Student: Which surface of the toxin CcdB, from Alphaproteobacteria, does this 65-residue minibinder cover? Here are the sequences.

Target: MAALDIHANPEPRTRGAMPYVIELQANLLSDLNTRLVAPLAPARLYKGAIPHLNPVIDIAGEPHVLLTHQMAALPARLFAAPPVANAEEHRYEIVAAVDFLVTGI

Starting binder: GKLKLTREELEGLYLLYYDEESGRFFEFSDEEAEKYVEAAEEIAEEEDIDDPMEIVKLAIEKLNQ

Here is the predicted structure of the unmutated complex.
């Protein structure tokens, strides 16, 4: 199953608009040297959410838009610090968004 | 304007902007960052715009003149 751990965005240039990233990679694949992630942008900053593709995840009491279509692979070493949150309560929405990205259904 | 955005938020918003004319996401060098952030701050101050991405779009258009 995907980890769905939420981490601070390690990229300084995008962090102001996308303070977090979420791990979409399955825990079974944790031996890989990369992690597949997608950024999270506060809903107050990002108004272009597409239904089904960009679900809203609450983080620290603020809604964030999951930018599923902006996935990236990052070095696994960037995720050694503990996550700041976990999106397990949104698992089905997130998996559905990834399915939609890949298949259009 | 009434929309309050930090300089860090504005910098990140530029990197989310997709420029349909170029067919690319917007990018700027570290040397250019101050000029773009200052342009967006001015538009946010002067205009009553409630969509942060529209502020960035207008700043790009202003600087491309």
């Amino acid at each position: 199953m995907a980890a769905l751990d939420i981490h601070a965005n390690p990229e300084p240039r995008t962090r102001g608009a996308m303070p977090y990233v979420i791990e979409l990679q399955a825990n079974l694949l944790s031996d890989l040297n990369t992690r597949l992630v997608a950024p999270l942008a506060p809903a107050r900053l990002y108004k272009g959410a597409i239904p089904h593709l960009n679900p809203v995840i609450d983080i620290a009491g603020e809604p964030h838009v999951l930018l599923t279509h902006q996935m990236a692979a990052l070095p696994a070493r960037l995720f050694a610090a503990p996550p700041v949150a976990n999106a397990e309560e949104h698992r089905y929405e997130i998996v559905a968004a990834v399915d939609f990205l890949v298949t259009g259904i | 304007g009434k929309l309050k955005l930090t300089r860090e938020e504005l910098e990140g918003l530029y990197l989310l902007y997709y420029d349909e004319e170029s067919g690319r996401f917007f990018e700027f060098s570290d040397e250019e960052a101050e000029k773009y952030v200052e342009a967006a701050e001015e538009i946010a101050e002067e205009e009553d715009i409630d969509d942060p991405m529209e502020i960035v779009k207008l700043a790009i258009e202003k600087l491309n003149q």

Tutor: It covers a helical stretch bearing the target's R13, T14 and A17, and loops bearing M18, R44, L45 and K47. The binder's first helix supplies most contacts, with acidic side chains meeting the arginines and leucines lying between them. All structures and changes in binding here are computed, not measured.

Student: After F25Y+F28Y+D30T, how well does it bind?

Tutor: Less well, the prediction says. In the binder, loop residue F28 lies against the target's R13 and hydrogen-bonds to it through the backbone, while D30, in the second helix, forms a salt bridge with it. Y28 and T30 only graze that arginine, and Y25 loses a faint contact with the target's Q70. Loosening the hold on R13 is the likely cost, though no single swap can be blamed.

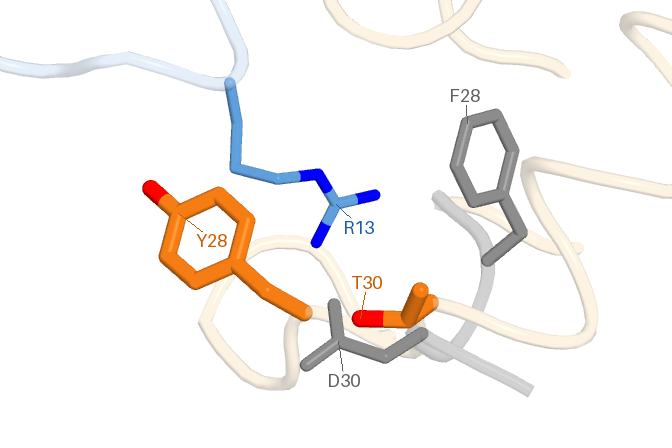
F28Y and D30T near the target's R13, with the old binder overlaid on the new pose, old side chains gray, new ones orange and target residues blue. Each close-up shows one of several predicted models, with close polar atoms joined by dashes; the description keeps to bonds found in a majority of the models.

Student: Before I order E8R+E9M+L16N, does it hurt binding?

Tutor: Yes, predicted binding suffers badly, and the variant cannot be placed reliably. All three sit in the binder's first helix. E8 only brushes the target, but E9 pairs with the target's R44 and L16 rests against its M18. Methionine cannot form a salt bridge and asparagine is a poor partner for a greasy surface, so either could contribute.

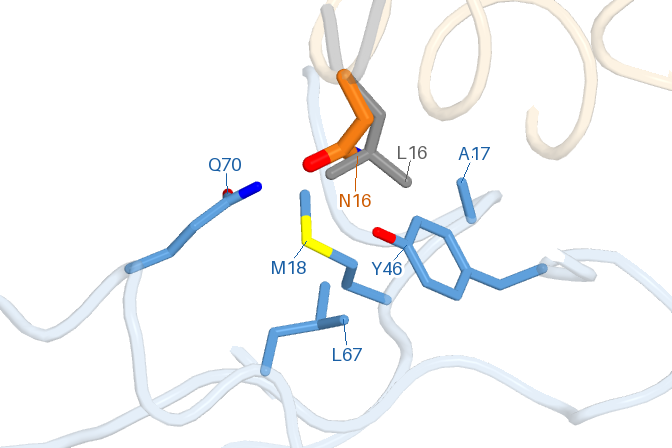
L16N overlaid on the earlier pose, among the target's A17, M18, Y46, L67 and Q70.

Student: Would E9A+L13F weaken the binder's grip?

Tutor: Yes, severely in the model, which again finds no dependable pose. The binder's E9 and L13 both touch the target's L45, and L13 also meets A17. Alanine gives up the charge that pairs with R44, and phenylalanine may be too bulky for the leucine's place.

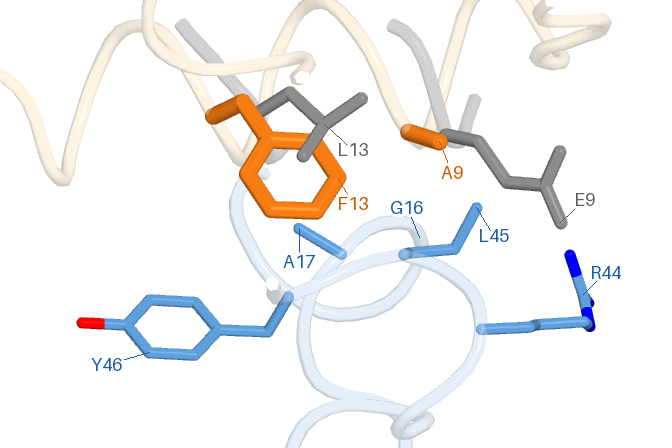
E9A and L13F beside the target's G16, A17, R44, L45 and Y46.

Student: Relative to the working design, is F28V+D30H+D51W tighter or looser?

Tutor: Much looser, by prediction, with no trustworthy pose to inspect. It replaces the same two partners of the target's R13 as round one, plus the binder's loop residue D51, which lies against the target's K47. Removing two acids that face basic residues plausibly hurts. The starting sequence remains the working design.

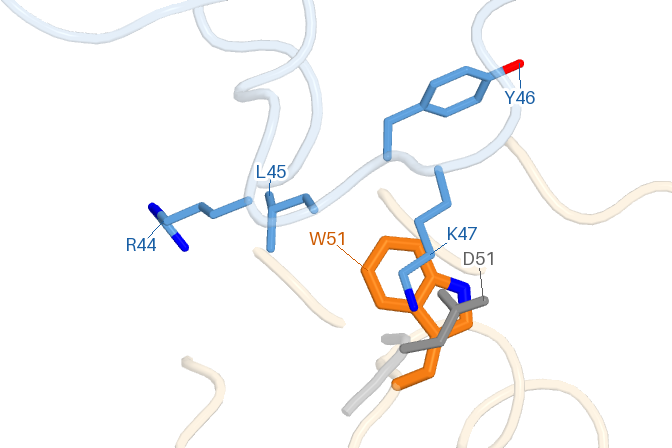
D51W near the target's R44, L45, Y46 and K47.

Student: What does Y14V+D19Y do to binding?

Tutor: Predicted binding becomes much stronger. Both are in the binder's first helix. Position 14 makes no lasting contact either way, but Y19 lies against the target's Q70, where aspartate had no partner. The binder's L16 now also reaches the target's Y46 and L67, and its E20 hydrogen-bonds to Y46, although F28 stops resting against R13. The helix seems to engage a broader surface. Neither swap can take sole credit, and both enter the working design.

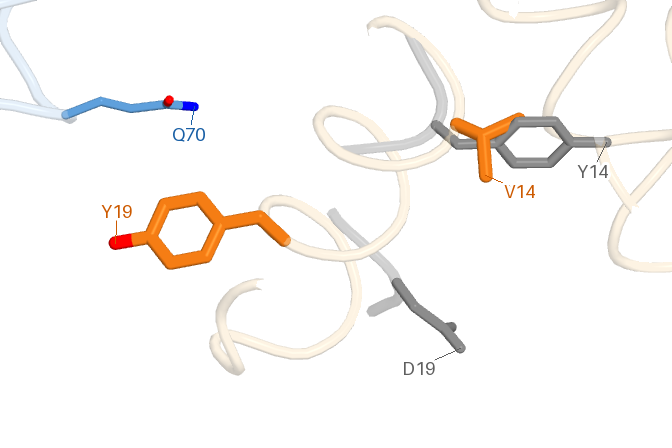
D19Y and Y14V with the target's Q70, the old binder overlaid on the new pose.

Student: How well does it bind after E20N+F26Q+S29Y?

Tutor: Probably far less well. The binder's E20 both touches and hydrogen-bonds to the target's Y46, whereas the shorter, neutral N20 lies against Q70, and Y19 loses its contact there. In the binder's loop, F26 leans on the target's R13 and S29 skims it, but neither replacement keeps a contact. Losing support at two sites may explain the size of the drop.

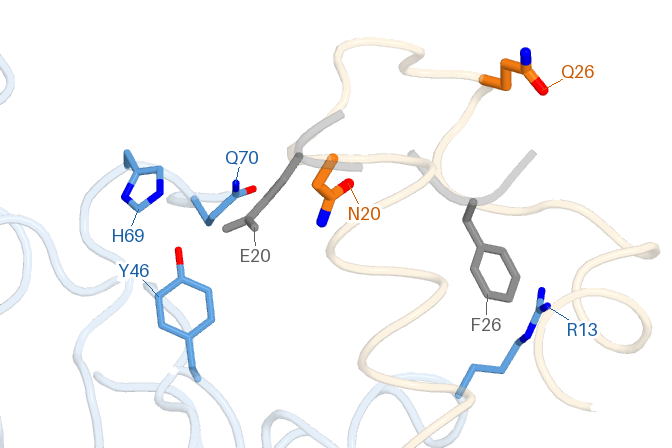
E20N and F26Q with the target's R13, Y46, H69 and Q70.

Student: If I put L15P on the order sheet, does binding suffer?

Tutor: No, it is predicted to be essentially neutral. L15, in the binder's first helix, touches the target's R13 and T14, and proline keeps only T14. The binder also loses its E11 salt bridge to R13, its L16 contact with L67 and its M53 contact with Y46, while its E20 gains hydrogen bonds to H69 and Q70. These may offset each other. Proline usually strains a helix, so the tolerance is surprising, but leucine stays.

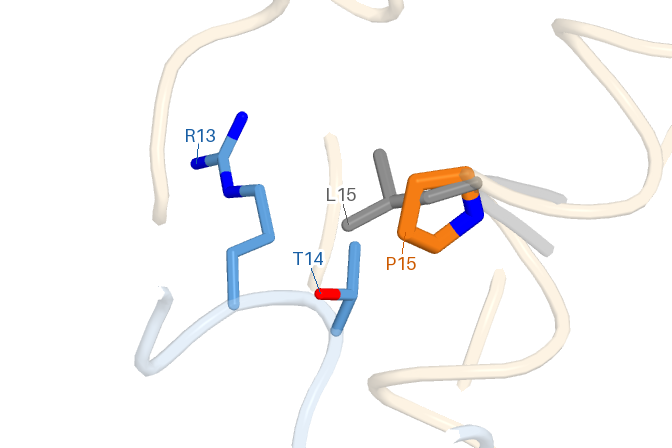
L15P beside the target's R13 and T14.

Student: Would Y18F+S22H+R24Q hurt the grip?

Tutor: No, it is expected to improve it. The binder's positions 18 and 22 are in the first helix and 24 is in the following loop. None holds a consistent contact before or after in this comparison, so the contacts don't explain the gain. All three are carried forward.

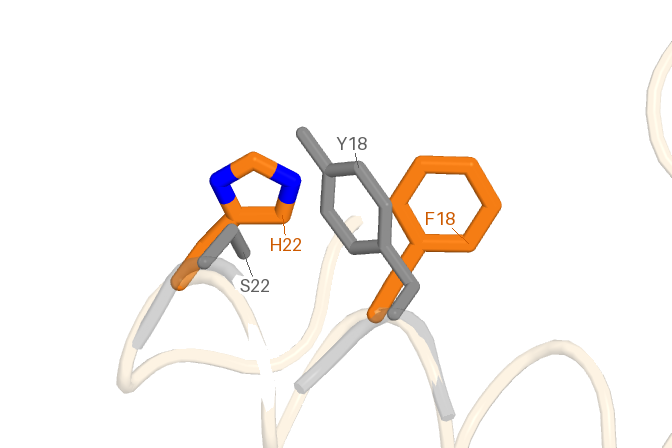
Y18F and S22H, with no target residue close enough to draw.

Student: Is L15K a tighter or a looser binder than the working design?

Tutor: Far looser, as modelled. Lysine still lies against the target's R13, but loses T14 and brings a positive charge next to the arginine. The binder's E11 salt bridge and F28 backbone hydrogen bond to R13 disappear, as does its L16 contact with L67, although its L13 gains L45. Since uncharged proline is tolerated here despite some of the same losses, repulsion is the likelier cause.

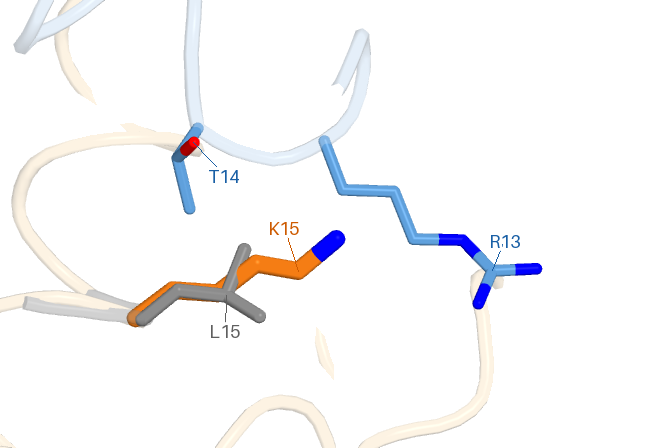
L15K beside the target's R13 and T14.

Student: What consequence does H22I+E34K+I60V have?

Tutor: Computed binding becomes weaker. These sit one in each binder helix, and none touches the target consistently, before or after. The binder's E20 gains hydrogen bonds to the target's H69 and Q70, while its M53 leaves Y46. That gives no clear explanation, and it shows that extra hydrogen bonds don't guarantee a better result.

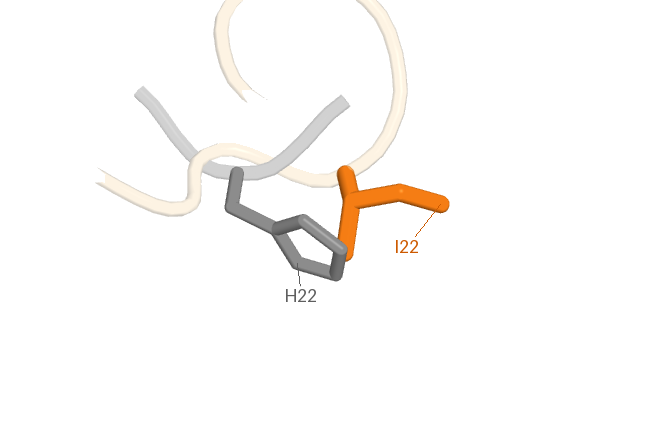
H22I, with no target residue near enough to be shown.

Student: And how well does it bind after Y19R?

Tutor: Probably better than before. Tyrosine lies against the target's Q70, whereas arginine forms a salt bridge with the target's E11. Meanwhile the binder's L16 picks up Q70, its E20 hydrogen-bonds to H69 and its own E11 settles against R13, though M53 loses Y46. This single swap earns the credit, probably because a long, positive side chain reaches an acid that tyrosine leaves unused. R19 joins the working design.

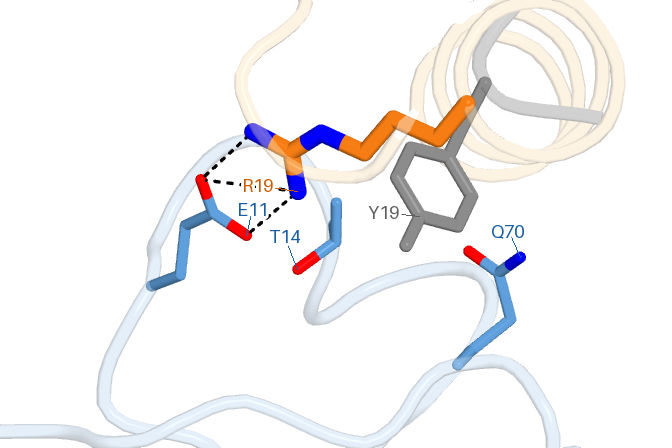
Y19R with the target's E11, T14 and Q70.

Student: Before I order E8D, does it cost any binding?

Tutor: No, the prediction is about the same. Either acid at this spot in the binder's first helix only brushes the target's G16 and A17, so shortening it presumably gives up little. The working design keeps E8.

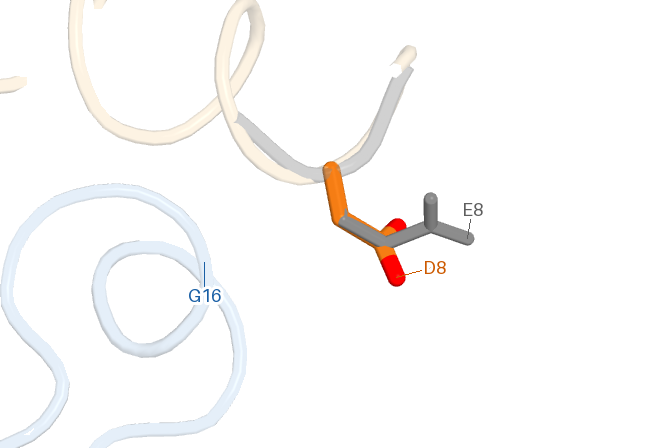
E8D near the target's G16.

Student: Would E9D loosen the binder's hold?

Tutor: Yes, it is expected to weaken binding. Aspartate keeps both the salt bridge to the target's R44 and the contact with L45, and the binder's M53 regains Y46, so no lost contact accounts for it. Perhaps glutamate's extra carbon allows better geometry, or it simply suits a helix better.

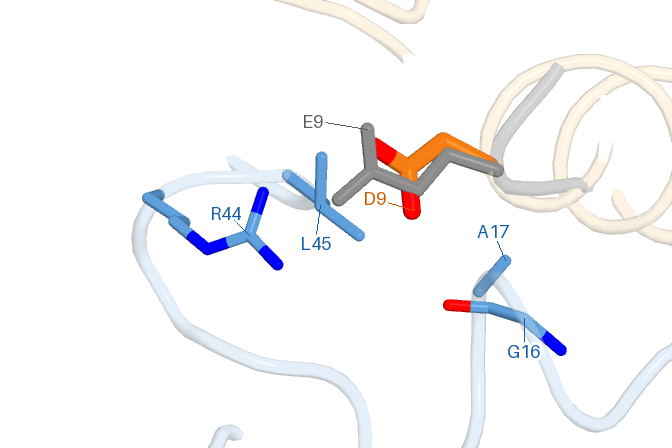
E9D beside the target's G16, A17, R44 and L45.

Student: Compared with the working design, is E9Y tighter or looser?

Tutor: Much looser in the prediction. Tyrosine spreads over the target's G16, A17 and L45 and hydrogen-bonds to the L45 backbone, and the binder's G12 gains a backbone hydrogen bond with R13. But the R44 salt bridge is gone, the binder's L13 leaves A17, and its P52 leaves K47. With aspartate costing less, I infer that the charge matters most here and the length refines it.

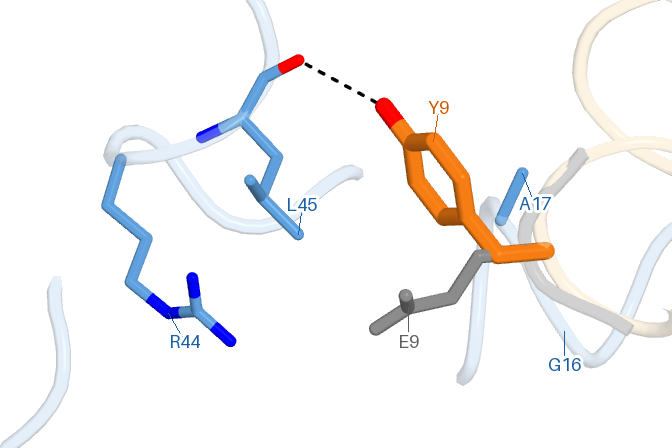
E9Y beside the target's G16, A17, R44 and L45.

Student: What happens to binding with E9Y+F28I?

Tutor: It is predicted to be much weaker than the working design. Y9 makes the same trade as before, and the binder's P52 again loses the target's K47. I28 keeps the backbone hydrogen bond to the target's R13, which needs no particular side chain, but neither it nor the binder's E11 now nestles against that arginine. The binder's E27 no longer sits close to the target's like-charged E11, yet that brings no rescue. E9Y alone already costs heavily, so the effect of F28I is unclear.

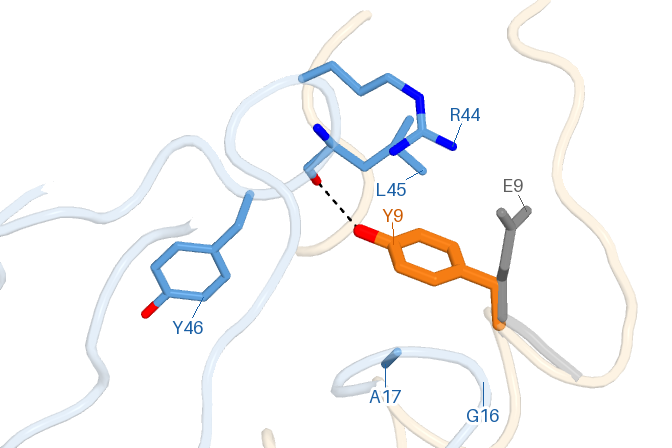
E9Y among the target's G16, A17, R44, L45 and Y46.

Student: After E11G+L16M+D51E, how well does it bind?

Tutor: Probably far less well. Glycine removes the binder's E11 salt bridge to the target's R13 and may destabilize the helix. M16 keeps the target's M18, Y46 and L67 but loses Q70, and E51 touches K47 as aspartate does. The binder's E20 loses H69 and its P52 loses K47, while its E27 gains a bridge to R13. Glycine is a natural suspect, but it isn't isolated, and the E11 bridge also vanishes in the neutral L15P round.

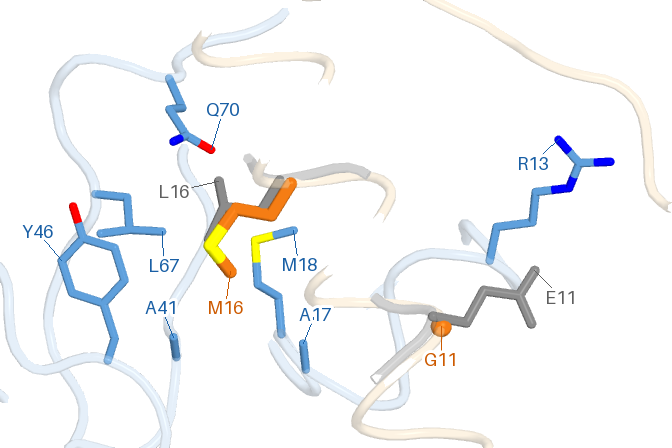
L16M and E11G with the target's R13, M18, Y46, L67 and Q70 among the residues drawn.

Student: Suppose I order E20D. Does binding suffer?

Tutor: Yes, according to the model. The binder's E20 lies against the target's Y46 and hydrogen-bonds to both Y46 and H69. Aspartate only grazes H69 and Q70, and the return of the binder's M53 to Y46 doesn't compensate. The charge is unchanged, so reach seems to matter, which also fits the equally short asparagine losing Y46 earlier.

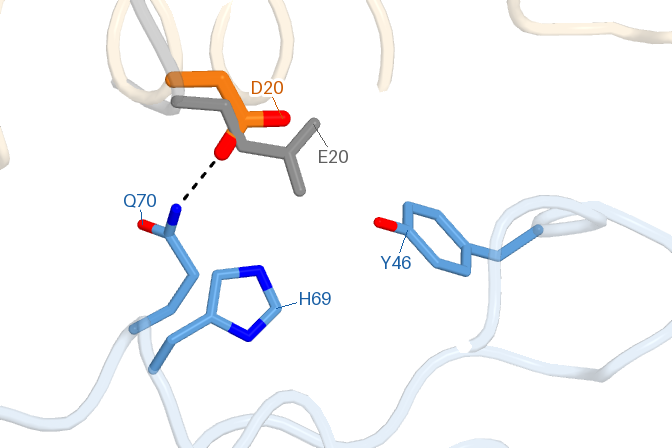
E20D near the target's Y46, H69 and Q70.

Student: Would E9R+D30F hurt the binder's grip?

Tutor: Yes, predicted binding falls sharply, and no reliable pose emerges. The binder gives up salt bridges to both R44 and R13 of the target, and R9 would put a positive charge where R44 had an acidic partner. Both swaps could contribute.

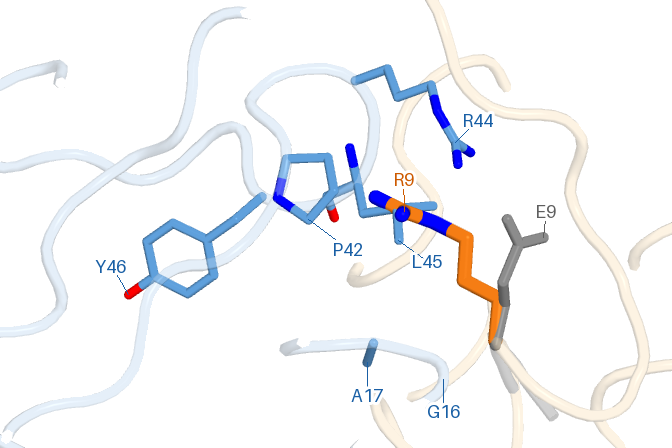
E9R overlaid on the earlier pose, near the target's A17, P42, R44, L45 and Y46.

Student: Which design comes out best overall?

Tutor: The one from round eleven, carrying Y14V+Y18F+D19R+S22H+R24Q relative to the start. It is predicted to bind far better, with a confidently modelled interface. In that model the binder's Q24 also hydrogen-bonds to the target's Q70, a contact not evident when the swap first appears.

Final binder: GKLKLTREELEGLVLLYFREEHGQFFEFSDEEAEKYVEAAEEIAEEEDIDDPMEIVKLAIEKLNQ

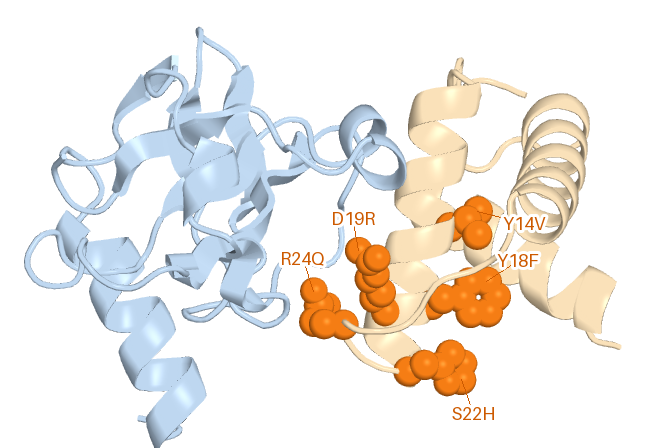
The whole final complex, with the target pale blue, the binder pale orange and side chains that differ from the start as orange spheres.

Student: So what does this target want from a binder?

Tutor: The predictions favor a helix that matches the target's charges around a hydrophobic middle. Single swaps give the firmest evidence: glutamate at binder position 9 for the target's R44, glutamate at 20 to reach Y46 and H69, arginine at 19 for the target's E11, and an uncharged residue at 15 beside R13.

Combined swaps suggest, less firmly, keeping the binder's E11, F28 and D30 around the target's R13, its L13 against A17, its L16 against M18, Y46 and L67, and its D51 beside K47. Binder position 8 accepts either acid. The predictions disfavor positive charge next to the target's arginines, shortening the glutamates at 9 and 20, and trading the R44 salt bridge for a bulky ring, even one that touches more of the target.